# Fitting a nanobody to a HicA family toxin

This site on a HicA family toxin, from a type II toxin-antitoxin system, mixes oily side chains with charged ones. A binder must cover the former without stripping water from the latter and leaving them unpaired. Here the binder is a nanobody. All structures and binding effects below are computed guesses, presumably reasonable but never measured.

Target sequence: MRIPRDLTGIQLIKLLKPFGYEVVRQTGSHVRIETTQNGQHHETIPRHDPIKIGTLNNILKNVADHFDLTKEELAQKLFK

Starting nanobody: DVQLVESGGGLVQPGGSLRLSCAASGFTSSIRRMGWFRQAPGKEREFIGAILVAVGITFYAVSVKGRFTISRDNSKNTLYLQMNSLRPEDTAVYYCAARTRRSKDADDYDYWGQGTLVTVSS

Predicted structure:
């Protein structure tokens, strides 16, 4: 499974739109995104800078857990 | 409790198409994920594909990707499997399944239908 190493927050938000995530607040260099699909869940991410790979992995794990997916299933939908 | 009833199975020629339905009843608001499986005689049950109910996102096994399409009519609580370009290897009993609980196991489904037979033969 390949996870991009240069993904920005803006790019991730576009990829997560089918899962119902929207920006609800911006504070400096970070944005908070929230979904109400499958229950309420949020993440806070850097807007413009590439997301560090460890942070991206954690975000993907949290999103996958929220939607009852494996991280591999989620990555397949997001990055193919 | 959730009850699932498959229909639409039958005999079809190779290259043909068939649409299966799965009517869900009971406590259907609890359904988080629905899936299709199949089992040919003497073989293990095979995952075909699934849909996430909340967002409508679908996943497919490699063996059927591009030929089979999963859709759901939320207003009727009905899951569909559109099967195109059928091959003799697609002959199996097809099962509808539902997951109502949270789980990280991709194959963890807690409700199953009785199955509908699809035979692909000339």
């Amino acid at each position: 499974m390949r996870i991009p190493r240069d993904l920005t927050g803006i790019q991730l938000i576009k990829l997560l739109k089918p899962f119902g995530y929207e920006v609800v607040r911006q504070t400096g260099s970070h944005v908070r995104i929230e979904t109400t699909q499958n229950g309420q869940h949020h993440e806070t991410i850097p807007r413009h800078d590439p997301i560090k790979i460890g942070t991206l992995n954690n975000i993907l794990k949290n999103v996958a857990d929220h939607f009852d997916l494996t991280k591999e299933e989620l990555a397949q939908k997001l990055f193919k | 409790d959730v009850q699932l009833v498959e229909s639409g199975g039958g005999l079809v020629q190779p290259g043909g198409s068939l649409r299966l339905s799965c009517a869900a009843s009971g406590f259907t608001s609890s359904i988080r994920r629905m899936g299709w499986f199949r089992q040919a005689p003497g073989k293990e049950r095979e995952f075909i594909g699934a849909i996430l109910v909340a967002v409508g996102i679908t996943f497919y096994a490699v063996s059927v990707k591009g030929r089979f399409t999963i859709s759901r009519d939320n207003s009727k609580n009905t899951l569909y499997l559109q099967m195109n370009s059928l091959r003799p290897e697609d002959t199996a009993v097809y099962y509808c399944a539902a997951r109502t609980r949270r789980s990280k196991d991709a194959d963890d489904y807690d409700y199953w239908g009785q199955g509908t037979l699809v035979t692909v033969s000339s």

Numbering is sequential along each chain, not by an antibody scheme. Initially, the binder's CDR2 loop covers target Pro18, Phe19, Phe67 and Leu69, while basic residues in CDR1 and CDR3 meet target Asp65, Asp68 and Glu73. Each step edits the parent sequence, the best binder so far.

Step 1. With Phe59 to Leu, Lys104 to His and Asp107 to Asn, the binder is expected to bind more tightly. In CDR2, Leu59 keeps target Glu73 and Lys77 but loses Leu69. In CDR3, His104 trades a salt bridge to target Asp65 for a hydrogen bond and packing, perhaps also relieving repulsion from target Lys61. Position 107 makes no lasting contact. No single edit can be credited, and all three carry forward.

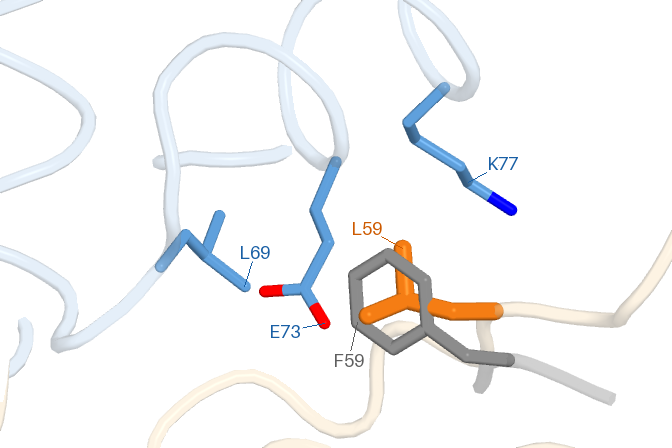
Phe59 to Leu beside target Leu69, Glu73 and Lys77, with the old side chain gray, the new one orange and target residues blue. Each close-up shows one of several predicted models, with close polar atoms joined by dashes; the description keeps to bonds found in a majority of the models.

Step 2. We try Ile31 to Leu and Ala54 to Ser; predicted binding rises. Position 31, in CDR1, has no stable partner either way. In CDR2, Ser54 rests against target Asn38 as alanine does. A hydroxyl may suit that polar neighbor, but the contacts reveal no clear cause. Both edits are kept.

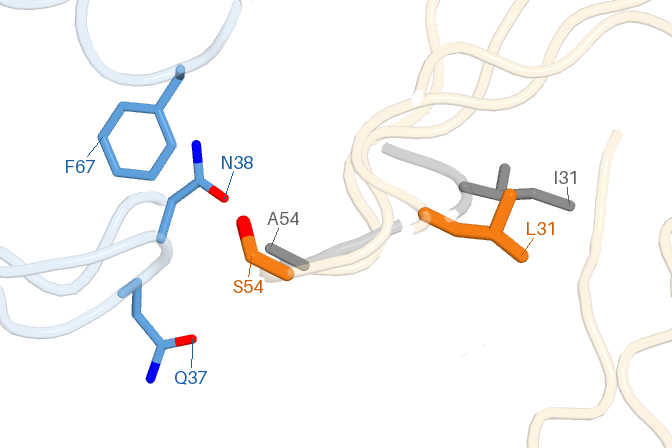
Ala54 to Ser and Ile31 to Leu, with target Gln37, Asn38 and Phe67.

Step 3. The mutant combining Arg32 to Phe, Arg101 to Ser and Arg102 to Lys looks, in prediction, like a long step backward. It cannot be placed reliably on the target. In the parent sequence, Arg32 of CDR1 pairs with target Asp68, Arg101 grazes that residue, and Arg102 hydrogen-bonds to the backbone of target Asp65. Losing the salt bridge is one plausible cause.

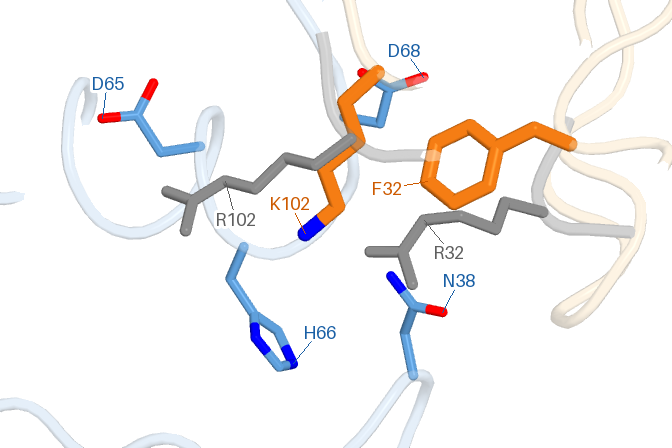
Arg102 to Lys and Arg32 to Phe, with target Asp65, His66 and Asp68.

Step 4. Note that Ile57 to Phe, Thr58 to Glu and Ala106 to Asn are together expected to weaken the complex greatly. No trustworthy arrangement emerges. Binder Ile57 normally nestles among target Pro18, Phe19 and Lys77, where a rigid ring might not fit, though either accompanying edit could be responsible.

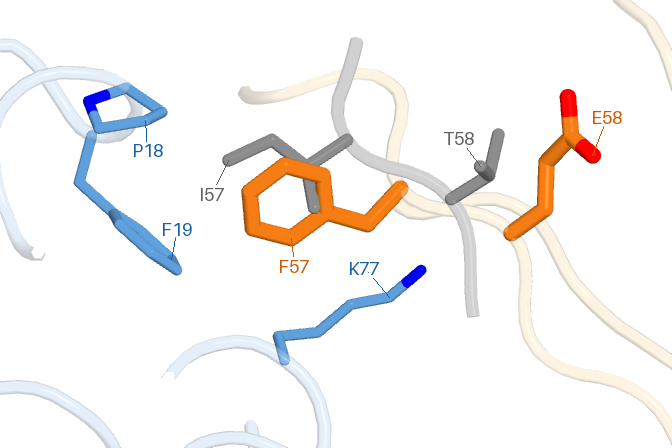
Ile57 to Phe and Thr58 to Glu, with target Pro18, Phe19 and Lys77.

Step 5. The variant with Arg32 to Thr and Ile57 to Trp behaves as a severely compromised binder in the model, with its placement uncertain. Threonine cannot supply the charge that pairs with target Asp68, and tryptophan may crowd target Pro18 and Phe19.

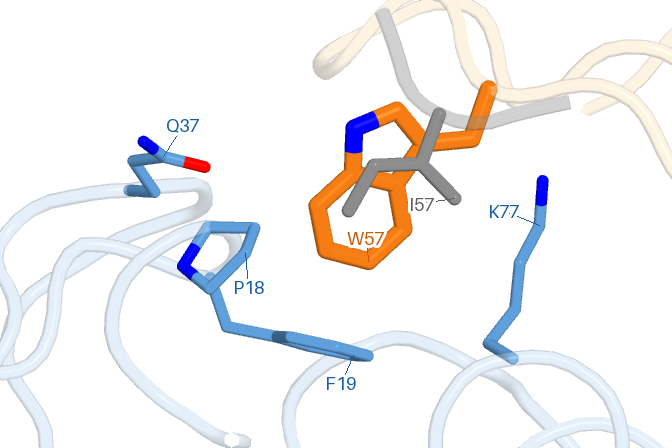
Ile57 to Trp, with target Pro18, Phe19, Gln37 and Lys77.

Step 6. With Ser54 to Leu, this binder is predicted to grip the target worse. Leucine still meets target Asn38, but binder Val55 shifts from target Phe19 to Phe67, and binder Ile57 loses target Pro18. The extra bulk seems to displace CDR2. New links from binder Tyr60 to target Gln76 and binder Arg102 to target Asp68 do not compensate.

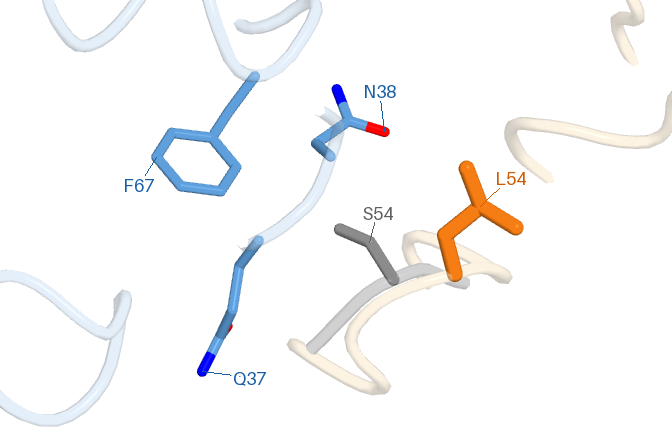
Ser54 to Leu, with target Gln37, Asn38 and Phe67.

Step 7. With Thr58 to Trp, the binder is expected to bind far less tightly. Thr58 makes a backbone hydrogen bond to target Lys77, whereas the variant has no dependable bound structure. That bond needs no particular side chain, so threonine may matter by shaping the local backbone.

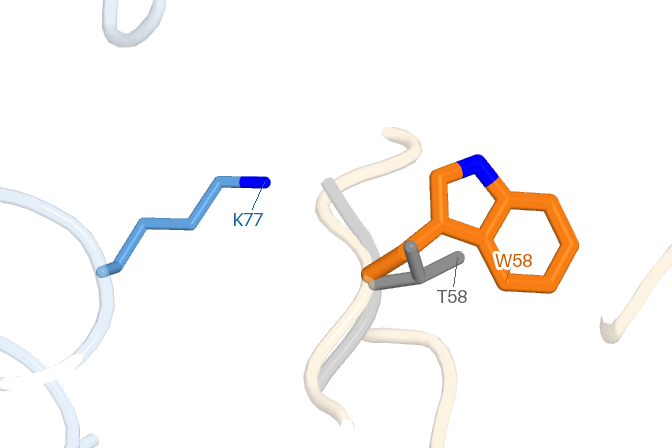
Thr58 to Trp, with target Lys77.

Step 8. We try Val55 to Tyr, Thr58 to Gln and Leu59 to Asp; binding drops sharply, per the model. The new contacts are unclear. Tyrosine may overfill valine's place against target Phe19 and Gln37, while the other edits alter two residues that meet target Lys77.

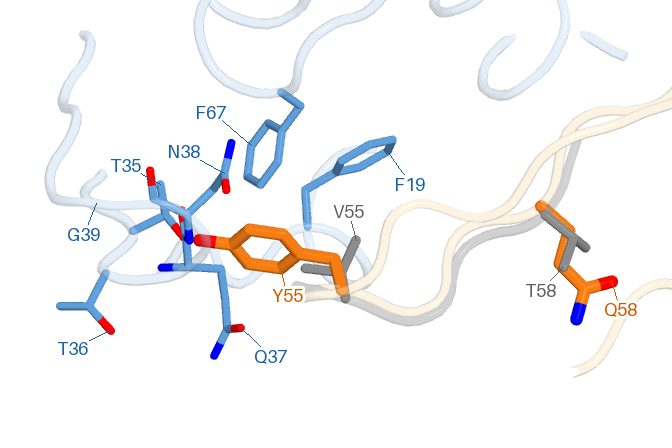
Val55 to Tyr and Thr58 to Gln, overlaid on the parent sequence's pose, with target Phe19, Gln37, Asn38 and Phe67.

Step 9. Honestly, the mutant with Arg32 to His and His104 to Lys looks like a major predicted setback. His32 hydrogen-bonds to target Asn38, abandoning arginine's salt bridge with target Asp68. Binder Lys104 and Arg102 gain bridges to target Asp65 and Asp68, respectively. Where a charge pair sits may matter more than how many form, although neither edit is isolated.

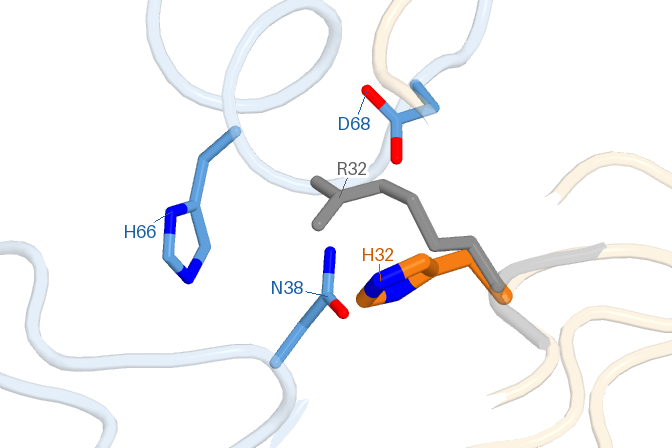
Arg32 to His, with target Asn38, His66 and Asp68.

Step 10. Ala106 to Val is expected to strengthen the complex. This CDR3 alanine only brushes target Thr70 and Glu73, whereas valine lies against target Asp68, Leu69 and Thr70, probably filling spare room. Binder Arg33 gains packing on target Asp68, and binder Leu59 on target Leu69. Binder Arg99 exchanges its hydrogen bond to the Asp68 backbone for a salt bridge, while binder Arg102 releases target Asp65. Val106 joins the parent sequence.

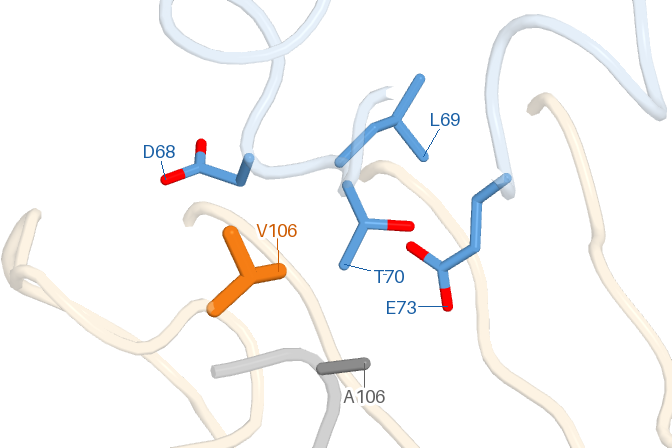
Ala106 to Val, with target Asp68, Leu69, Thr70 and Glu73.

Step 11. The variant with Arg32 to Ala and Arg33 to His is modelled as a much poorer binder, without a credible docking position. These CDR1 arginines pair with target Asp68 and Glu73, respectively. Their shorter, largely neutral replacements probably leave those acids less well matched.

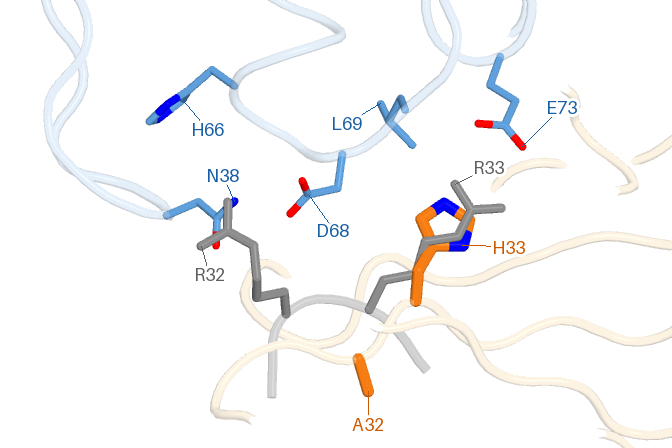
Arg33 to His and Arg32 to Ala, with target Asp68, Leu69 and Glu73.

Step 12. With Leu52 to Phe, Val55 to Ile and Ile57 to Tyr, the computed grip is far worse. No convincing complex results. The original side chains cover target Leu69, Phe19 and Pro18, and enlarging all three may spoil their fit.

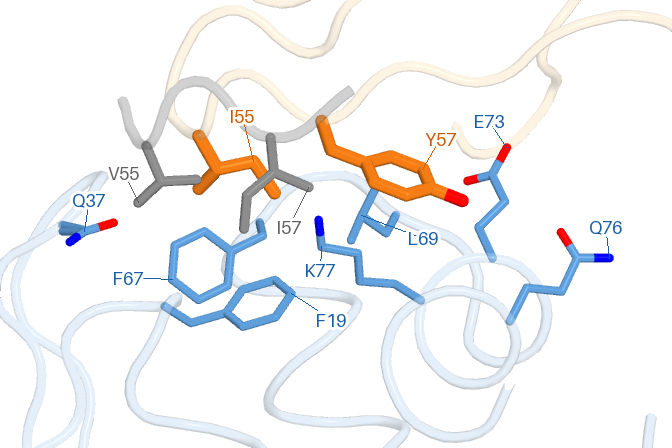
Val55 to Ile and Ile57 to Tyr, with target Phe19, Gln37, Phe67 and Lys77.

Step 13. With Leu59 to Phe and Arg102 to Pro, the binder is expected to bind much less tightly. Phe59 extends beyond target Leu69 to Glu73 and Lys77. Pro102 loses arginine's hydrogen bonds and packing with target His66 and merely skims target Asp68. Proline could also distort CDR3, but this pair does not separate the causes.

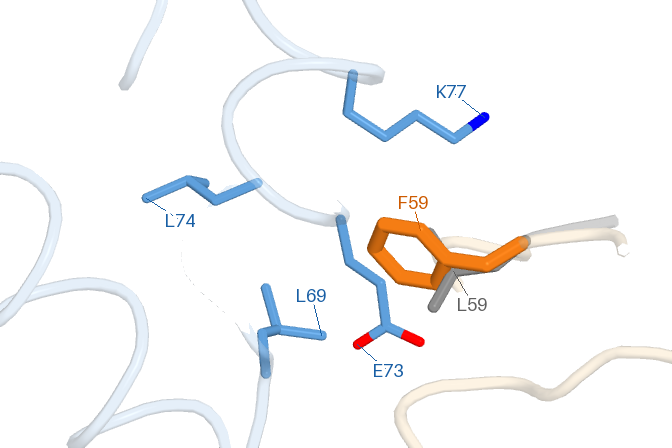
Leu59 to Phe, with target Leu69, Glu73, Leu74 and Lys77.

Step 14. We try Arg33 to Gln, Ser54 to Glu and Ile57 to Leu; modelled binding falls steeply. The binder's position is unresolved. Glutamine cannot keep the salt bridge to target Glu73, glutamate adds bulk and charge beside target Asn38, and leucine changes the shape facing target Phe19. Any could contribute.

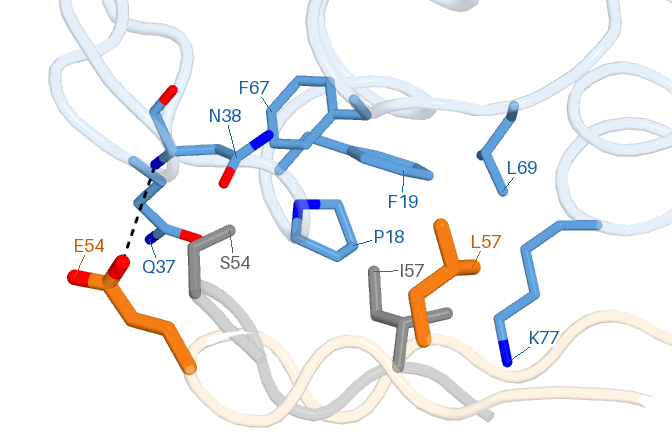
Ile57 to Leu and Ser54 to Glu, with target Pro18, Phe19, Asn38 and Lys77.

Step 15. The Thr58 to Glu mutant looks like a large step backward in prediction. Its backbone hydrogen bond to target Lys77 survives, and only binder Arg33's packing against target Asp68 disappears, which hardly explains so large a loss. Since tryptophan also fares badly, threonine's compact, beta-branched shape may be what counts.

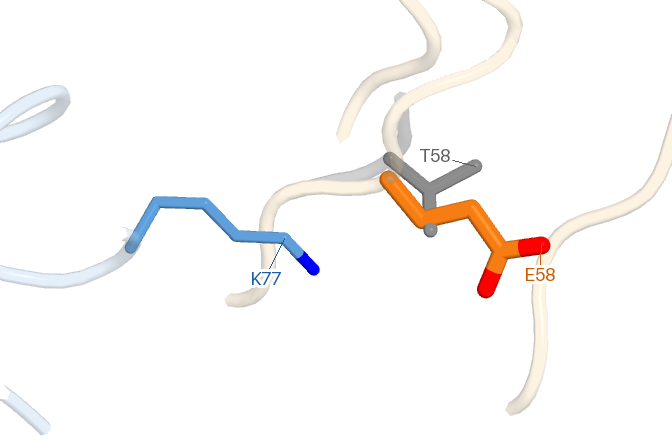
Thr58 to Glu, with target Lys77.

Step 16. Note that Leu59 to Phe, on its own, is expected to weaken the complex greatly. The ring keeps target Leu69 and adds Glu73 and Lys77, while binder Arg102 gains a hydrogen bond to the backbone of target Asp65. These gains do not explain the drop, though the ring might shield charged groups from water. This edit could account for step 13 without the proline, and its reverse probably helps in step 1.

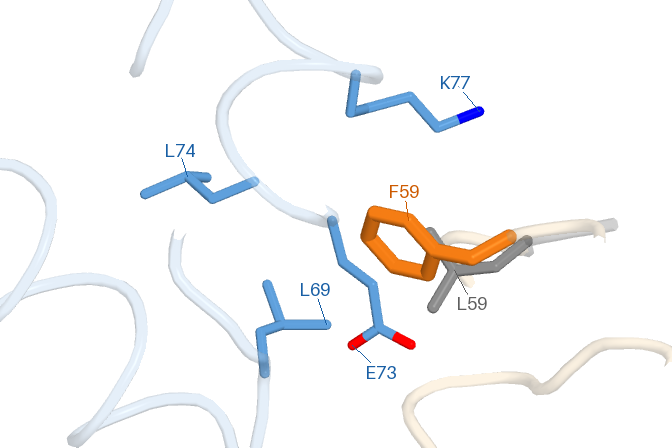
Leu59 to Phe, with target Leu69, Glu73, Leu74 and Lys77.

Step 17. The variant with Ser54 to Thr, Arg99 to Gly and Arg102 to Lys behaves as a badly compromised binder in the model. Its bound geometry is uncertain. Glycine removes a salt bridge to target Asp68 and may loosen CDR3, lysine may miss arginine's hydrogen bonds to target His66, and threonine adds a branch beside target Asn38.

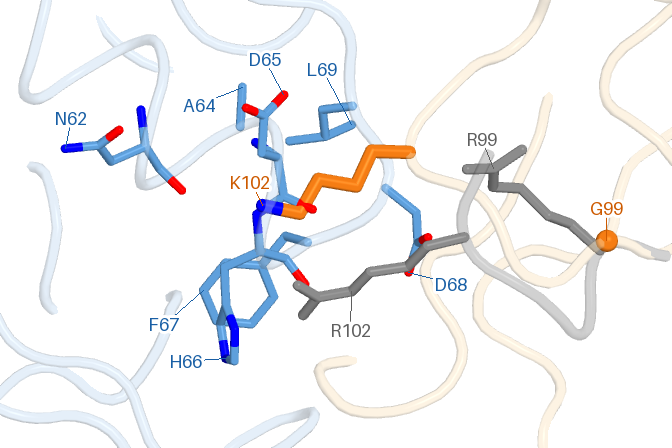
Arg102 to Lys and Arg99 to Gly, overlaid on the parent sequence's pose, with target Asp65, His66 and Asp68.

Step 18. With Arg33 to Asn, Ser54 to His and Val106 to Thr, this binder is predicted to grip far worse, and no reliable interface appears. Asparagine forfeits the charge facing target Glu73, histidine may crowd target Asn38, and threonine puts a hydroxyl where valine meets target Leu69. Their separate effects are unknown.

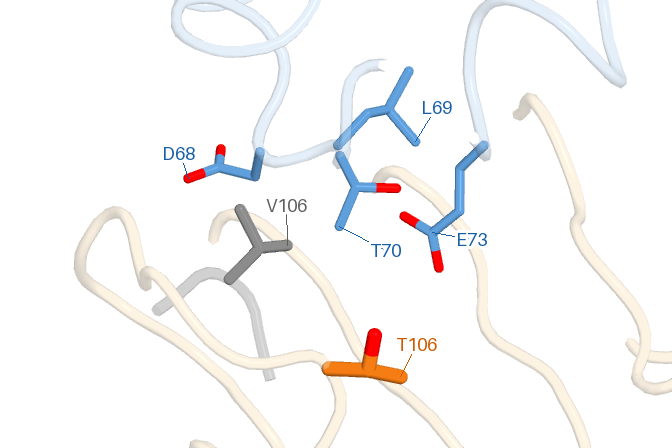
Val106 to Thr, overlaid on the parent sequence's pose, with target Asp68, Leu69, Thr70 and Glu73.

The best design comes from step 10 and carries Ile31 to Leu, Ala54 to Ser, Phe59 to Leu, Lys104 to His, Ala106 to Val and Asp107 to Asn. It is predicted to bind far better than the start, with moderate confidence in its interface.

Final sequence: DVQLVESGGGLVQPGGSLRLSCAASGFTSSLRRMGWFRQAPGKEREFIGAILVSVGITLYAVSVKGRFTISRDNSKNTLYLQMNSLRPEDTAVYYCAARTRRSHDVNDYDYWGQGTLVTVSS

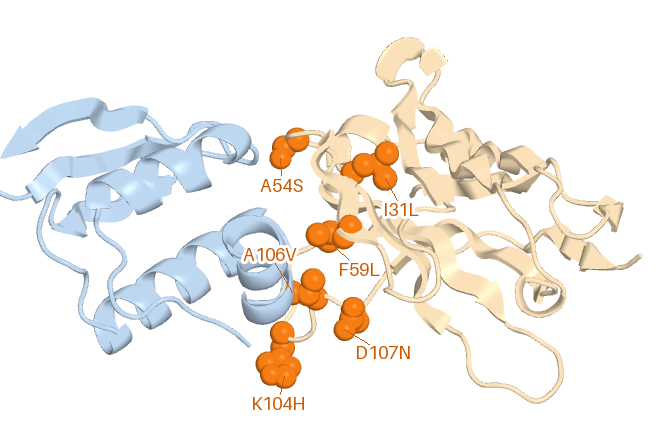
The whole final complex, with the target pale blue, the binder pale orange and side chains that differ from the start as orange spheres.

The predictions favor a binder that surrounds the target's acids with arginines: Arg32 and Arg99 at target Asp68, and Arg33 at target Glu73, with Arg102 holding target His66 nearby. They also favor aliphatic Leu52, Val55 and Ile57 over the target's oily patch. All of these change only in combination with other edits, so their individual importance is inferred.

Single edits give firmer guidance on the binder. The predictions prefer valine to alanine at 106, leucine to phenylalanine at 59, serine to leucine at 54, and threonine to tryptophan or glutamate at 58. They argue against removing the interface arginines, loading CDR2 with aromatic rings, or assuming that more contacts mean a better design.